Redesigning a nanobody against a phage protein

The target is a phage protein with this sequence: MLAEQAKRLARINRAALLKSKKKTYKYVKKRIVSSVEIGGSFVQFNRDEISYEAIKAIYKEGYTLQLSNEYGTTILTVIWE

The starting nanobody, numbered sequentially along its chain, is: QVQLQESGGGLVQTGGSLRLSCKASGRTSSILVVAWSRQAPGKQREFVASIAIRTGAAYYSGSVKGRFTVSRDNAKETVYLQMNDLKPEDSAVYYCAAWARPPGPGVRLAILYWGRGTQVTVSS

This is the structural model for those sequences.
């Protein structure tokens, strides 16, 4: 196996592994439902653990979003009325 | 533009009570949620309690549930944190924060505003 092929395959595999570890829309909705059941008004996530597609879907459903940085971590806050 | 001002901190004995206030000014009609957080020396800031301004729905961290009560007075644009049965581990700077919608059309992105904090010290 040529070194350039191995380098390219490792980059592809690293990207795929990172993508497969991200939480999806179902996870975010489960967290929202659990919070609603106990009277909550928002939930927070590590932004880097949530897929972009999940964030887009949540925004389209009418939720209000906020991003902040805390101790080197980007926090996504999802807020409902 | 929202400004928040905390008050009501101080020194209290274990088992005592304090009521903190968070007075909001500016575009207060844009506020969605107010939260109380606290930070002890050498520790990260932690969530204490929150209240939704429109509905009054309240939520508490496990460490304060049953001892603290968050409430609102919309006429005074003020959120309160009633702290009962205080313990030394409750000693911290307490901050209020508000998530508010920015001015302008159509975007559901919030801005987070912070107060300056008020010190609570619980002695044994």
């Amino acid at each position: 196996m040529l070194a350039e092929q191995a380098k390219r395959l490792a980059r592809i595999n690293r990207a795929a592994l990172l993508k497969s570890k991200k939480k999806t829309y179902k996870y975010v909705k489960k967290r929202i439902v659990s919070s609603v059941e106990i009277g909550g008004s928002f939930v927070q996530f590590n932004r880097d653990e949530i897929s972009y597609e999940a964030i887009k879907a949540i925004y389209k459903e009418g939720y209000t979003l906020q991003l902040s940085n805390e101790y080197g971590t980007t926090i996504l806050t999802v807020i409902w009325e | 533009q929202v400004q928040l001002q905390e008050s009501g901190g101080g020194l209290v004995q274990t088992g005592g009570s304090l009521r903190l206030s968070c007075k909001a000014s500016g575009r207060t009609s844009s506020i969605l949620v107010v939260a109380w957080s606290r930070q002890a020396p050498g520790k990260q800031r932690e969530f204490v309690a929150s209240i939704a301004i429109r509905t009054g729905a309240a939520y508490y961290s496990g460490s304060v549930k049953g001892r603290f009560t968050v409430s609102r007075d919309n006429a005074k644009e003020t959120v309160y944190l009633q702290m009962n049965d205080l313990k030394p581990e409750d000693s911290a700077v307490y901050y209020c924060a508000a998530w508010a919608r920015p001015p302008g059309p159509g975007v559901r992105l919030a801005i987070l505003y912070w107060g300056r904090g008020t010190q609570v010290t619980v002695s044994s």

None of these binders has been made or tested, and all structures and binding effects are computed.

Should we expect I111D with L112I to boost binding? Both sit in the binder's CDR3 loop, where I111 has no lasting target contact and L112 rests against the target's Q66. No, expect a steep decline, so the starting design remains the current lead. The variant has no reliable placement on the target. Isoleucine branches closer to the backbone than leucine and may fit poorly, but the replacements cannot be judged separately here.

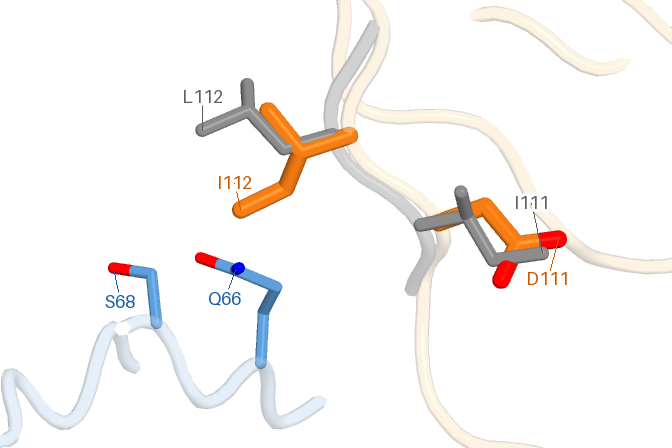
I111D and L112I are overlaid on the earlier pose near target Q66 and S68, with old side chains gray, new ones orange and target residues blue. Dashes in these pictures mark polar contacts in a single prediction; a bond that most other predictions lack is treated as absent in the text.

What effect do V33A and R108K have on affinity? V33 in CDR1 touches target F42. R108 in CDR3 lies against target Y59, G62 and T64, hydrogen bonds to the backbone of Y59, G62 and Y63, and uses its own backbone to bond with Y59 and L65. Predicted affinity falls sharply, and no convincing complex emerges. Alanine may cover too little of F42, while lysine keeps the charge but lacks arginine's broad, flat tip.

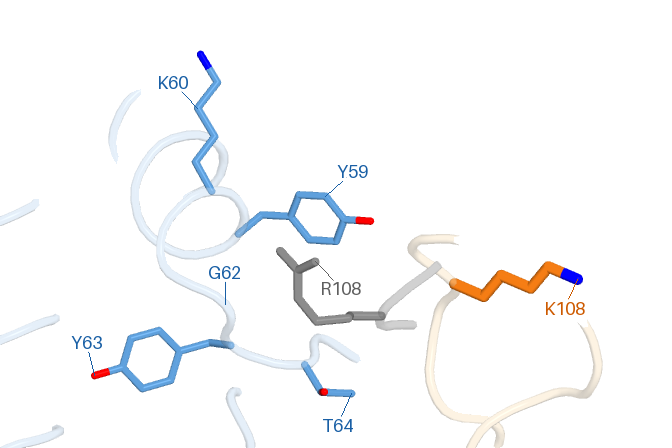
R108K is overlaid on the earlier pose beside target Y59, G62, Y63 and T64.

What is the verdict on T55R with G104I? T55 in CDR2 only grazes target E81, and G104 in CDR3 makes no consistent contact. The verdict is favourable: predicted binding improves, and this variant becomes the current lead. R55 lies against E81 and hydrogen bonds to its backbone, while binder L109 gains contact with target Y59. A long, positive side chain plausibly suits this acidic end of the target chain. I104 makes no lasting contact, though it could help indirectly.

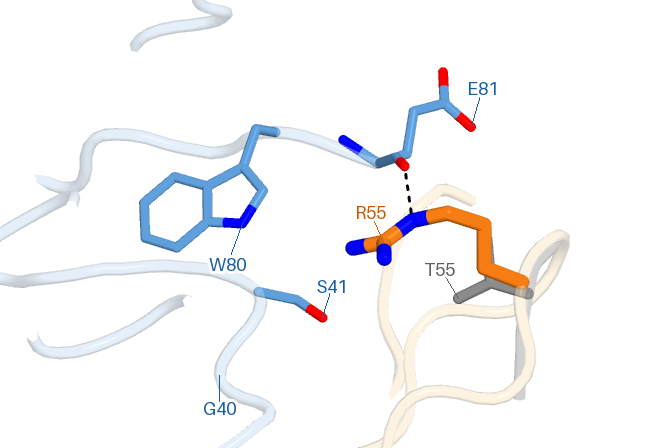
T55R is shown with target G40, S41, W80 and E81.

How would binding shift if the current lead took on P102L and I111D? Neither CDR3 residue has a steady hold on the target. Binding is predicted to strengthen, so both replacements are carried forward. L102 still has no regular contact, and D111 just brushes target Q66. Binder R45 loses a backbone hydrogen bond to target Y71, and L109 loses its contact with target Y59, so the contacts do not explain the gain. Aspartate at 111 is acceptable in this setting, which casts some suspicion on L112I in the first trial.

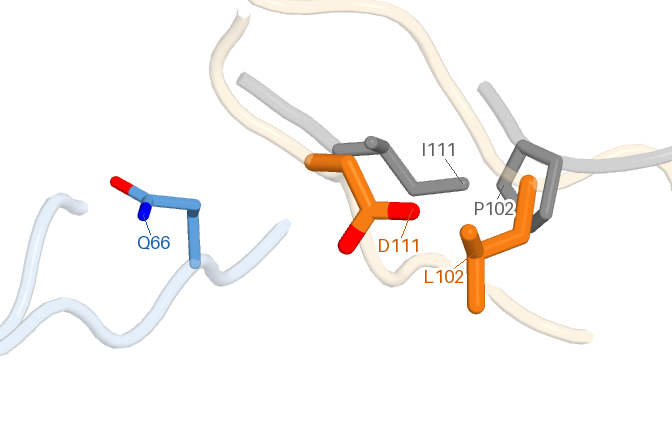
P102L and I111D are shown with target Q66.

Is G106Y with A110T beneficial, detrimental or neutral? In CDR3, G106 skims target Y59, and A110 forms a backbone hydrogen bond with L65 in a target strand. The pair is predicted to be strongly detrimental. Yet T110 keeps that bond, Y106 still only skims Y59, and binder S50 gains contact with target F42. These contacts offer no clear explanation, although the loop may need glycine's flexibility or alanine's small size.

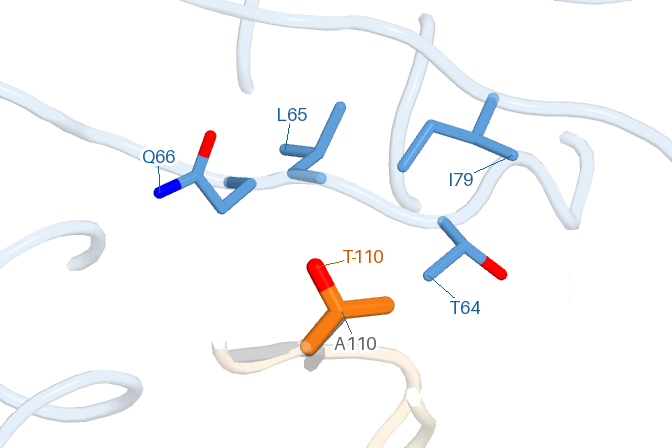
A110T is shown near target T64, L65, Q66 and I79, with the old binder overlaid on the new pose.

Will a variant with L32R and L109F keep, gain or lose binding? L32 in CDR1 nestles against target T64, I79 and E81, and L109 in CDR3 rests on target L65. It is expected to lose a great deal, and its position on the target becomes uncertain. Arginine brings charge to a partly nonpolar patch, and phenylalanine puts a rigid ring where two leucines met. Either could be responsible.

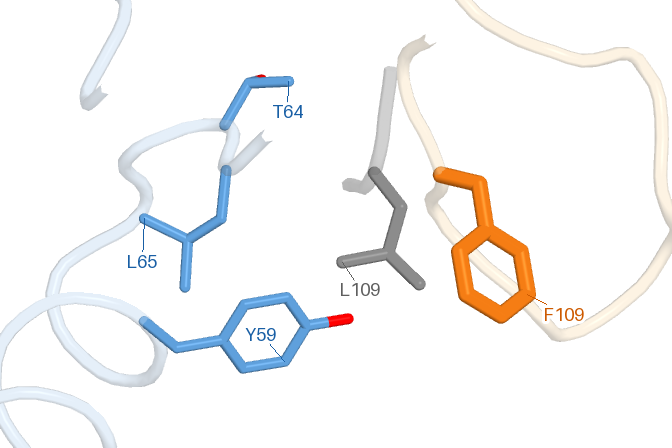
L109F is overlaid on the earlier pose beside target Y59, T64 and L65.

Should we expect a boost from A52I with G106D? A52 in CDR2 lightly touches target S41, as G106 does target Y59. No, expect a large decline, with no dependable binding pose. Both small residues sit near the target and may have little room to grow. This is also another loss involving G106, though again with a second replacement present.

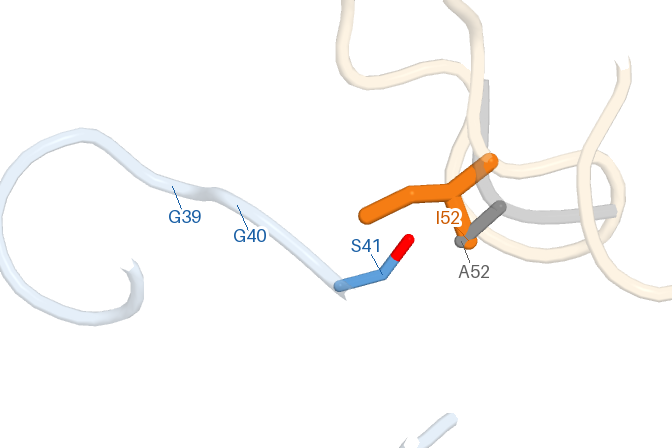
A52I is shown beside target G39, G40 and S41.

How do L32K and V107L affect affinity? L32 contacts target T64, I79 and E81, while V107 in CDR3 has only a glancing contact with target Y59. Predicted affinity decreases greatly. K32 and L107 reach the same residues as before, and binder V33 gains contact with target S41, but R55 loses the hydrogen bond it makes to S41 in the current lead. Lysine forms no salt bridge with E81, so its charge may be an uncompensated cost beside the nonpolar I79.

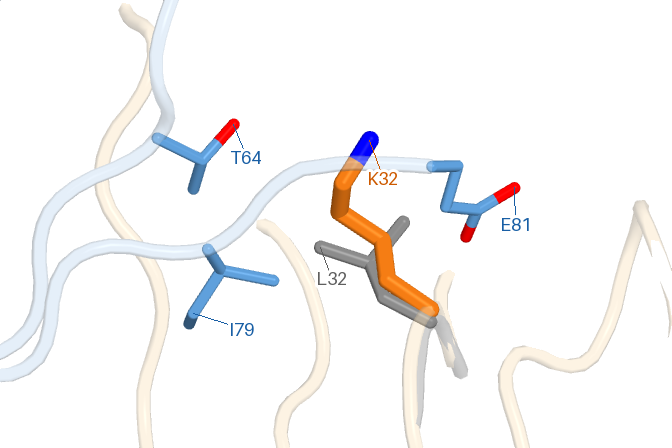
L32K is shown with target T64, I79 and E81.

What is the verdict on R55F with A57I? In CDR2, R55 lies along target E81 and hydrogen bonds to its backbone and to S41, while A57 grazes target G39 and S41. It is unfavourable, with weaker predicted binding. F55 still touches E81 but makes neither hydrogen bond, and I57 settles against G39. The added nonpolar contact apparently does not repay the lost polar ones, which supports a role for arginine at 55 without isolating it.

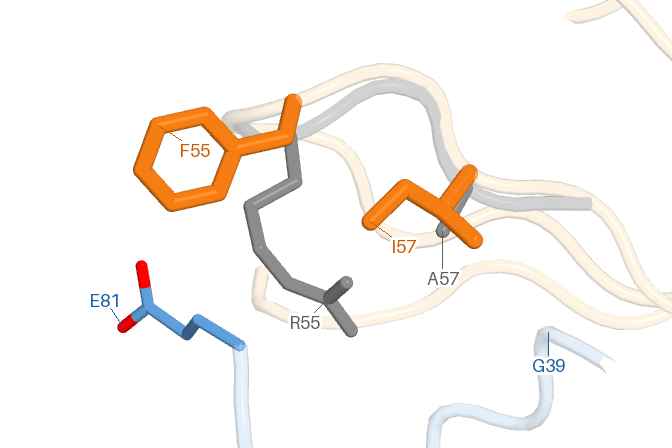
R55F and A57I are shown with target G39 and E81, with the old binder overlaid on the new pose.

How would binding shift with A58T and W99S? A58 in CDR2 just reaches target G39. W99 in CDR3 spreads over target F42, Q66, T77 and I79 and hydrogen bonds to Q66. Binding would likely weaken drastically. S99 merely brushes target I38, and T58 has no stable contact. The binder also loses the R45 salt bridge to E70, the F47 contact with F42 and the R55 bond to the E81 backbone. Serine is probably too small to cover these strands, and removing the ring may unsettle the wider interface.

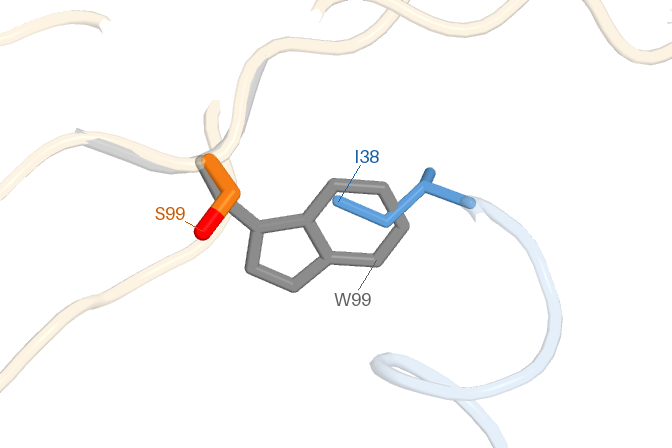
W99S is shown with target I38, with the old binder overlaid on the new pose.

Which label fits G106I with L109H: beneficial, detrimental or neutral? G106 sits at the fringe of target Y59, and L109 leans on target L65. The prediction is severely detrimental, and the binder finds no credible placement. Histidine is a more polar partner for L65 than leucine, and isoleucine restricts the backbone far more than glycine, so both are plausible causes.

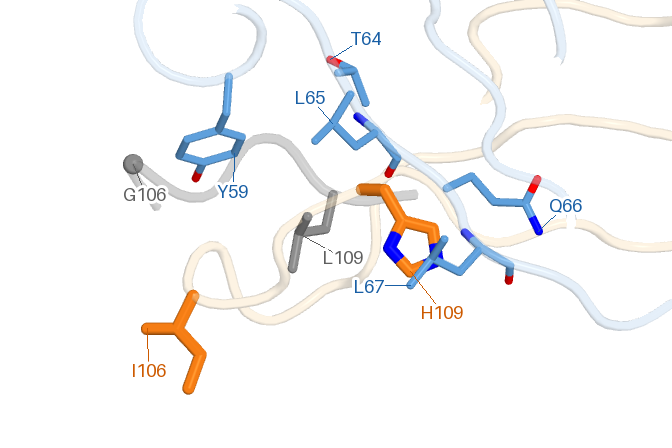
G106I and L109H are overlaid on the earlier pose near target Y59, T64, L65, Q66 and L67.

Does a variant with W99F and R108W keep, gain or lose binding? W99 covers target F42, Q66, T77 and I79, while R108 lies against target Y59, G62 and T64 and bonds to the nearby backbone. It is likely to lose heavily, and no trustworthy pose is found. Phenylalanine preserves an aromatic face at 99, though a smaller one. Tryptophan's fused rings may be too wide for the space that arginine occupies.

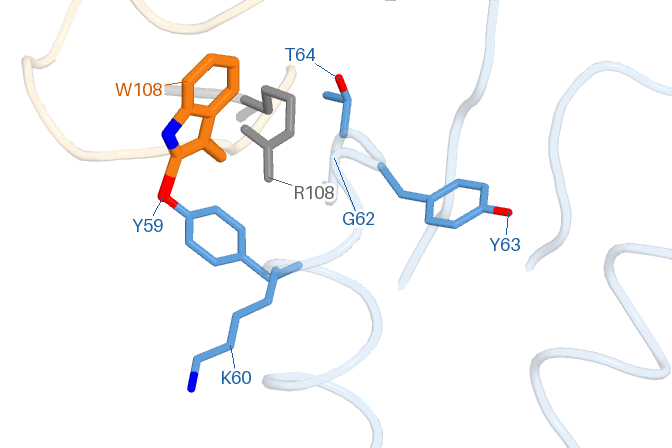
R108W is shown beside target Y59, K60, G62, Y63 and T64.

Should we expect R108L with A110G to boost binding? R108 fits against target Y59, G62 and T64, and both binder residues form backbone hydrogen bonds with target L65. No, expect a major decline, with the binding arrangement left unresolved. Leucine has neither arginine's reach nor its flat, polar end. Glycine can still make backbone bonds, but its flexibility may loosen the stretch that pairs with the target strand.

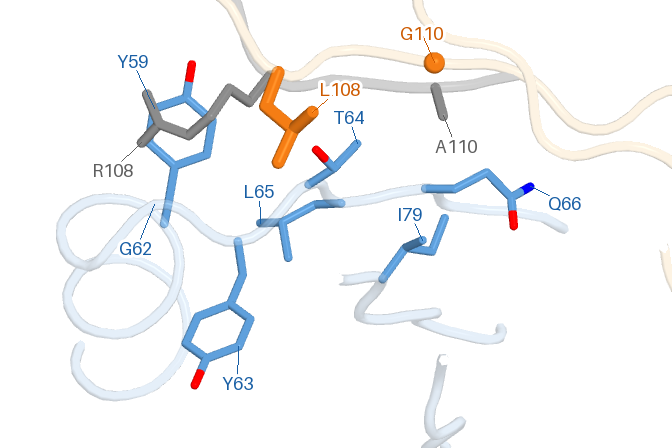
R108L and A110G are overlaid on the earlier pose near target Y59, G62, T64, L65 and Q66.

What do L32Y and V33M do to affinity? These CDR1 neighbours touch the target at T64, I79 and E81 for L32, and at F42 for V33. Computed affinity drops steeply, and the complex has no well-defined geometry. Both replacements are larger and may crowd the strands that compact side chains cover. Since neither adds charge, avoiding charge alone seems insufficient here.

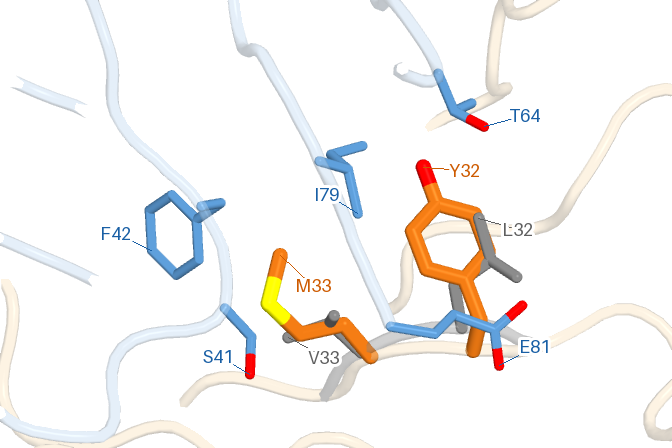
L32Y and V33M are overlaid on the earlier pose beside target S41, F42, T64, I79 and E81.

What is the verdict on R101K with L109R? In the current lead, R101 of CDR3 only brushes target T64, and L109 sits against target L65. It is very unfavourable, with much weaker predicted binding and no reliable pose. R101K keeps the charge at a marginal contact, whereas L109R introduces charge beside a nonpolar residue. The latter is the likelier cause, consistent with the other losses involving L109.

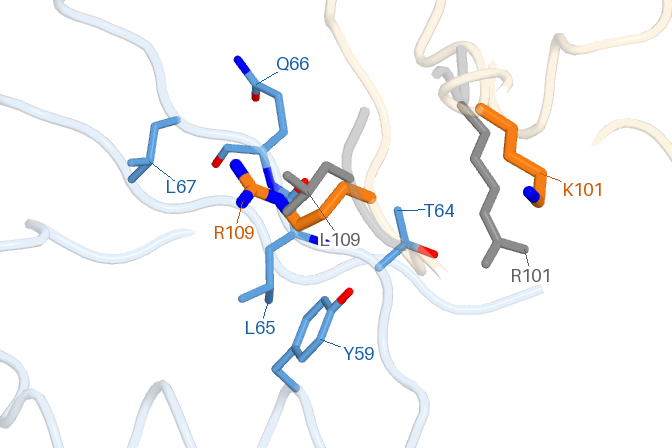
R101K and L109R are overlaid on the earlier pose near target Y59, T64, L65, Q66 and L67.

How would binding shift if the binder took on W99F and R108Y? W99 spans target F42, Q66, T77 and I79, and R108 lies against target Y59, G62 and T64, with both side chains donating hydrogen bonds. Predicted binding hardly shifts, so the current lead stays. F99 and Y108 cover the same residues, and the backbone of 108 still bonds to Y59 and L65. The side-chain bonds to Q66 and to the backbone of Y59, G62 and Y63 disappear, suggesting that flat, well-fitting surfaces can suffice. This variant differs from the W99F and R108W variant only at 108, which points to tryptophan as the cause of that earlier loss.

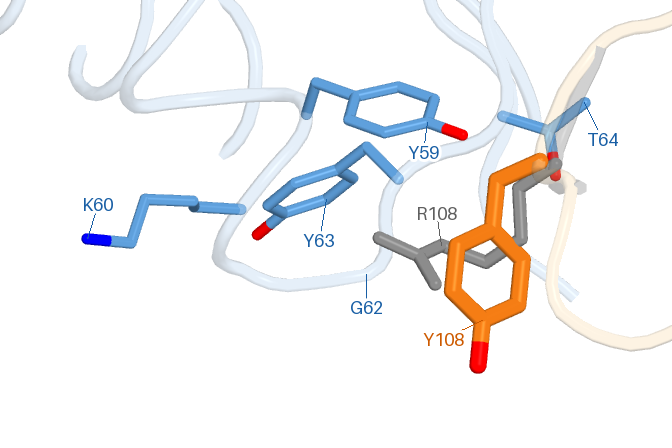
R108Y is shown beside target Y59, K60, G62, Y63 and T64.

Is Y59T with L112T beneficial, detrimental or neutral? The binder's own Y59, in CDR2, rests on target I38 and G40, while L112 now only grazes target Q66. The pair is predicted to be detrimental. T112 gains a hydrogen bond to Q66, but T59 makes only faint contact with I38, G39 and G40. Tyrosine's ring probably covers this glycine-rich stretch in a way that a short side chain cannot, and the new bond does not appear to compensate.

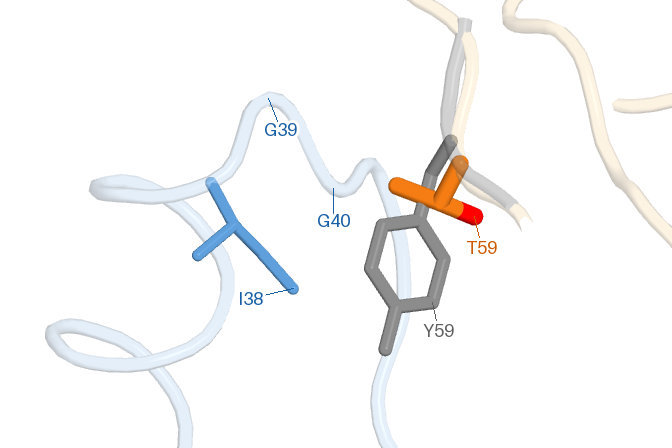
Binder Y59T is shown with target I38, G39 and G40.

Would a variant with S50R and Y59N keep, gain or lose binding? In CDR2, S50 lightly contacts target F42, and binder Y59 covers target I38 and G40. It is expected to lose substantially, and it adopts no convincing pose. Asparagine, like threonine, removes the ring at 59, while arginine may force bulk and charge into the space beside F42.

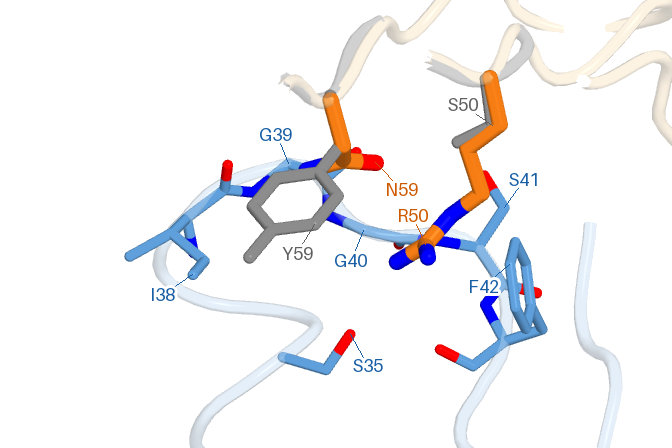
Binder S50R and Y59N are overlaid on the earlier pose near target I38, G39, G40, S41 and F42.

The best design overall carries T55R, P102L, G104I and I111D. It is predicted to bind far better than the starting nanobody, with moderate confidence in the modelled interface. Its sequence is: QVQLQESGGGLVQTGGSLRLSCKASGRTSSILVVAWSRQAPGKQREFVASIAIRRGAAYYSGSVKGRFTVSRDNAKETVYLQMNDLKPEDSAVYYCAAWARLPIPGVRLADLYWGRGTQVTVSS

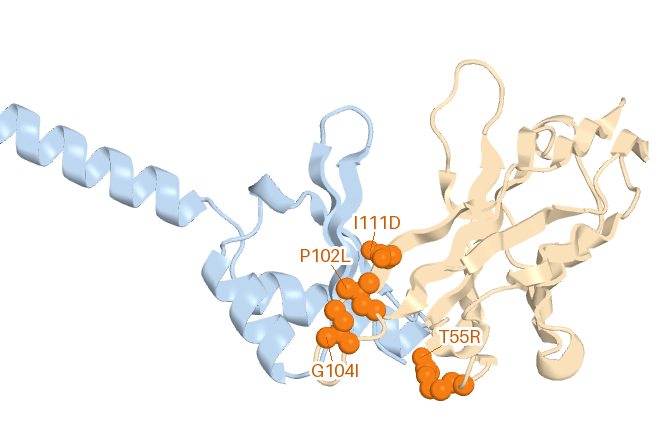
The final complex shows the target in pale blue and the binder in pale orange, with side chains that differ from the start as orange spheres.

Against this target, the predictions favor an aromatic residue at binder position 99, covering target F42, Q66, T77 and I79, and a flat-ended side chain at 108, against target Y59, G62 and T64. Tryptophan with arginine serves about as well as phenylalanine with tyrosine. Binder residues 108 and 110 should keep their backbone bonds to target L65, with leucine between them and alanine at 110.

Around this core, the predictions favor the compact, nonpolar L32 and V33, along with F47 against target F42 and the binder's Y59 over target I38 and G40. Arginines suit the acidic sites, with R45 at target E70, and R54 and R55 at E81. The accepted L102, I104 and D111 have little or no target contact, so their roles remain unexplained.

The predictions argue against tryptophan at 108 and, less certainly because the replacements came in pairs, against lysine or leucine there, small polar residues at 59 or 99, charge or rings at 32 or 109, and added bulk at 50, 52 or 106.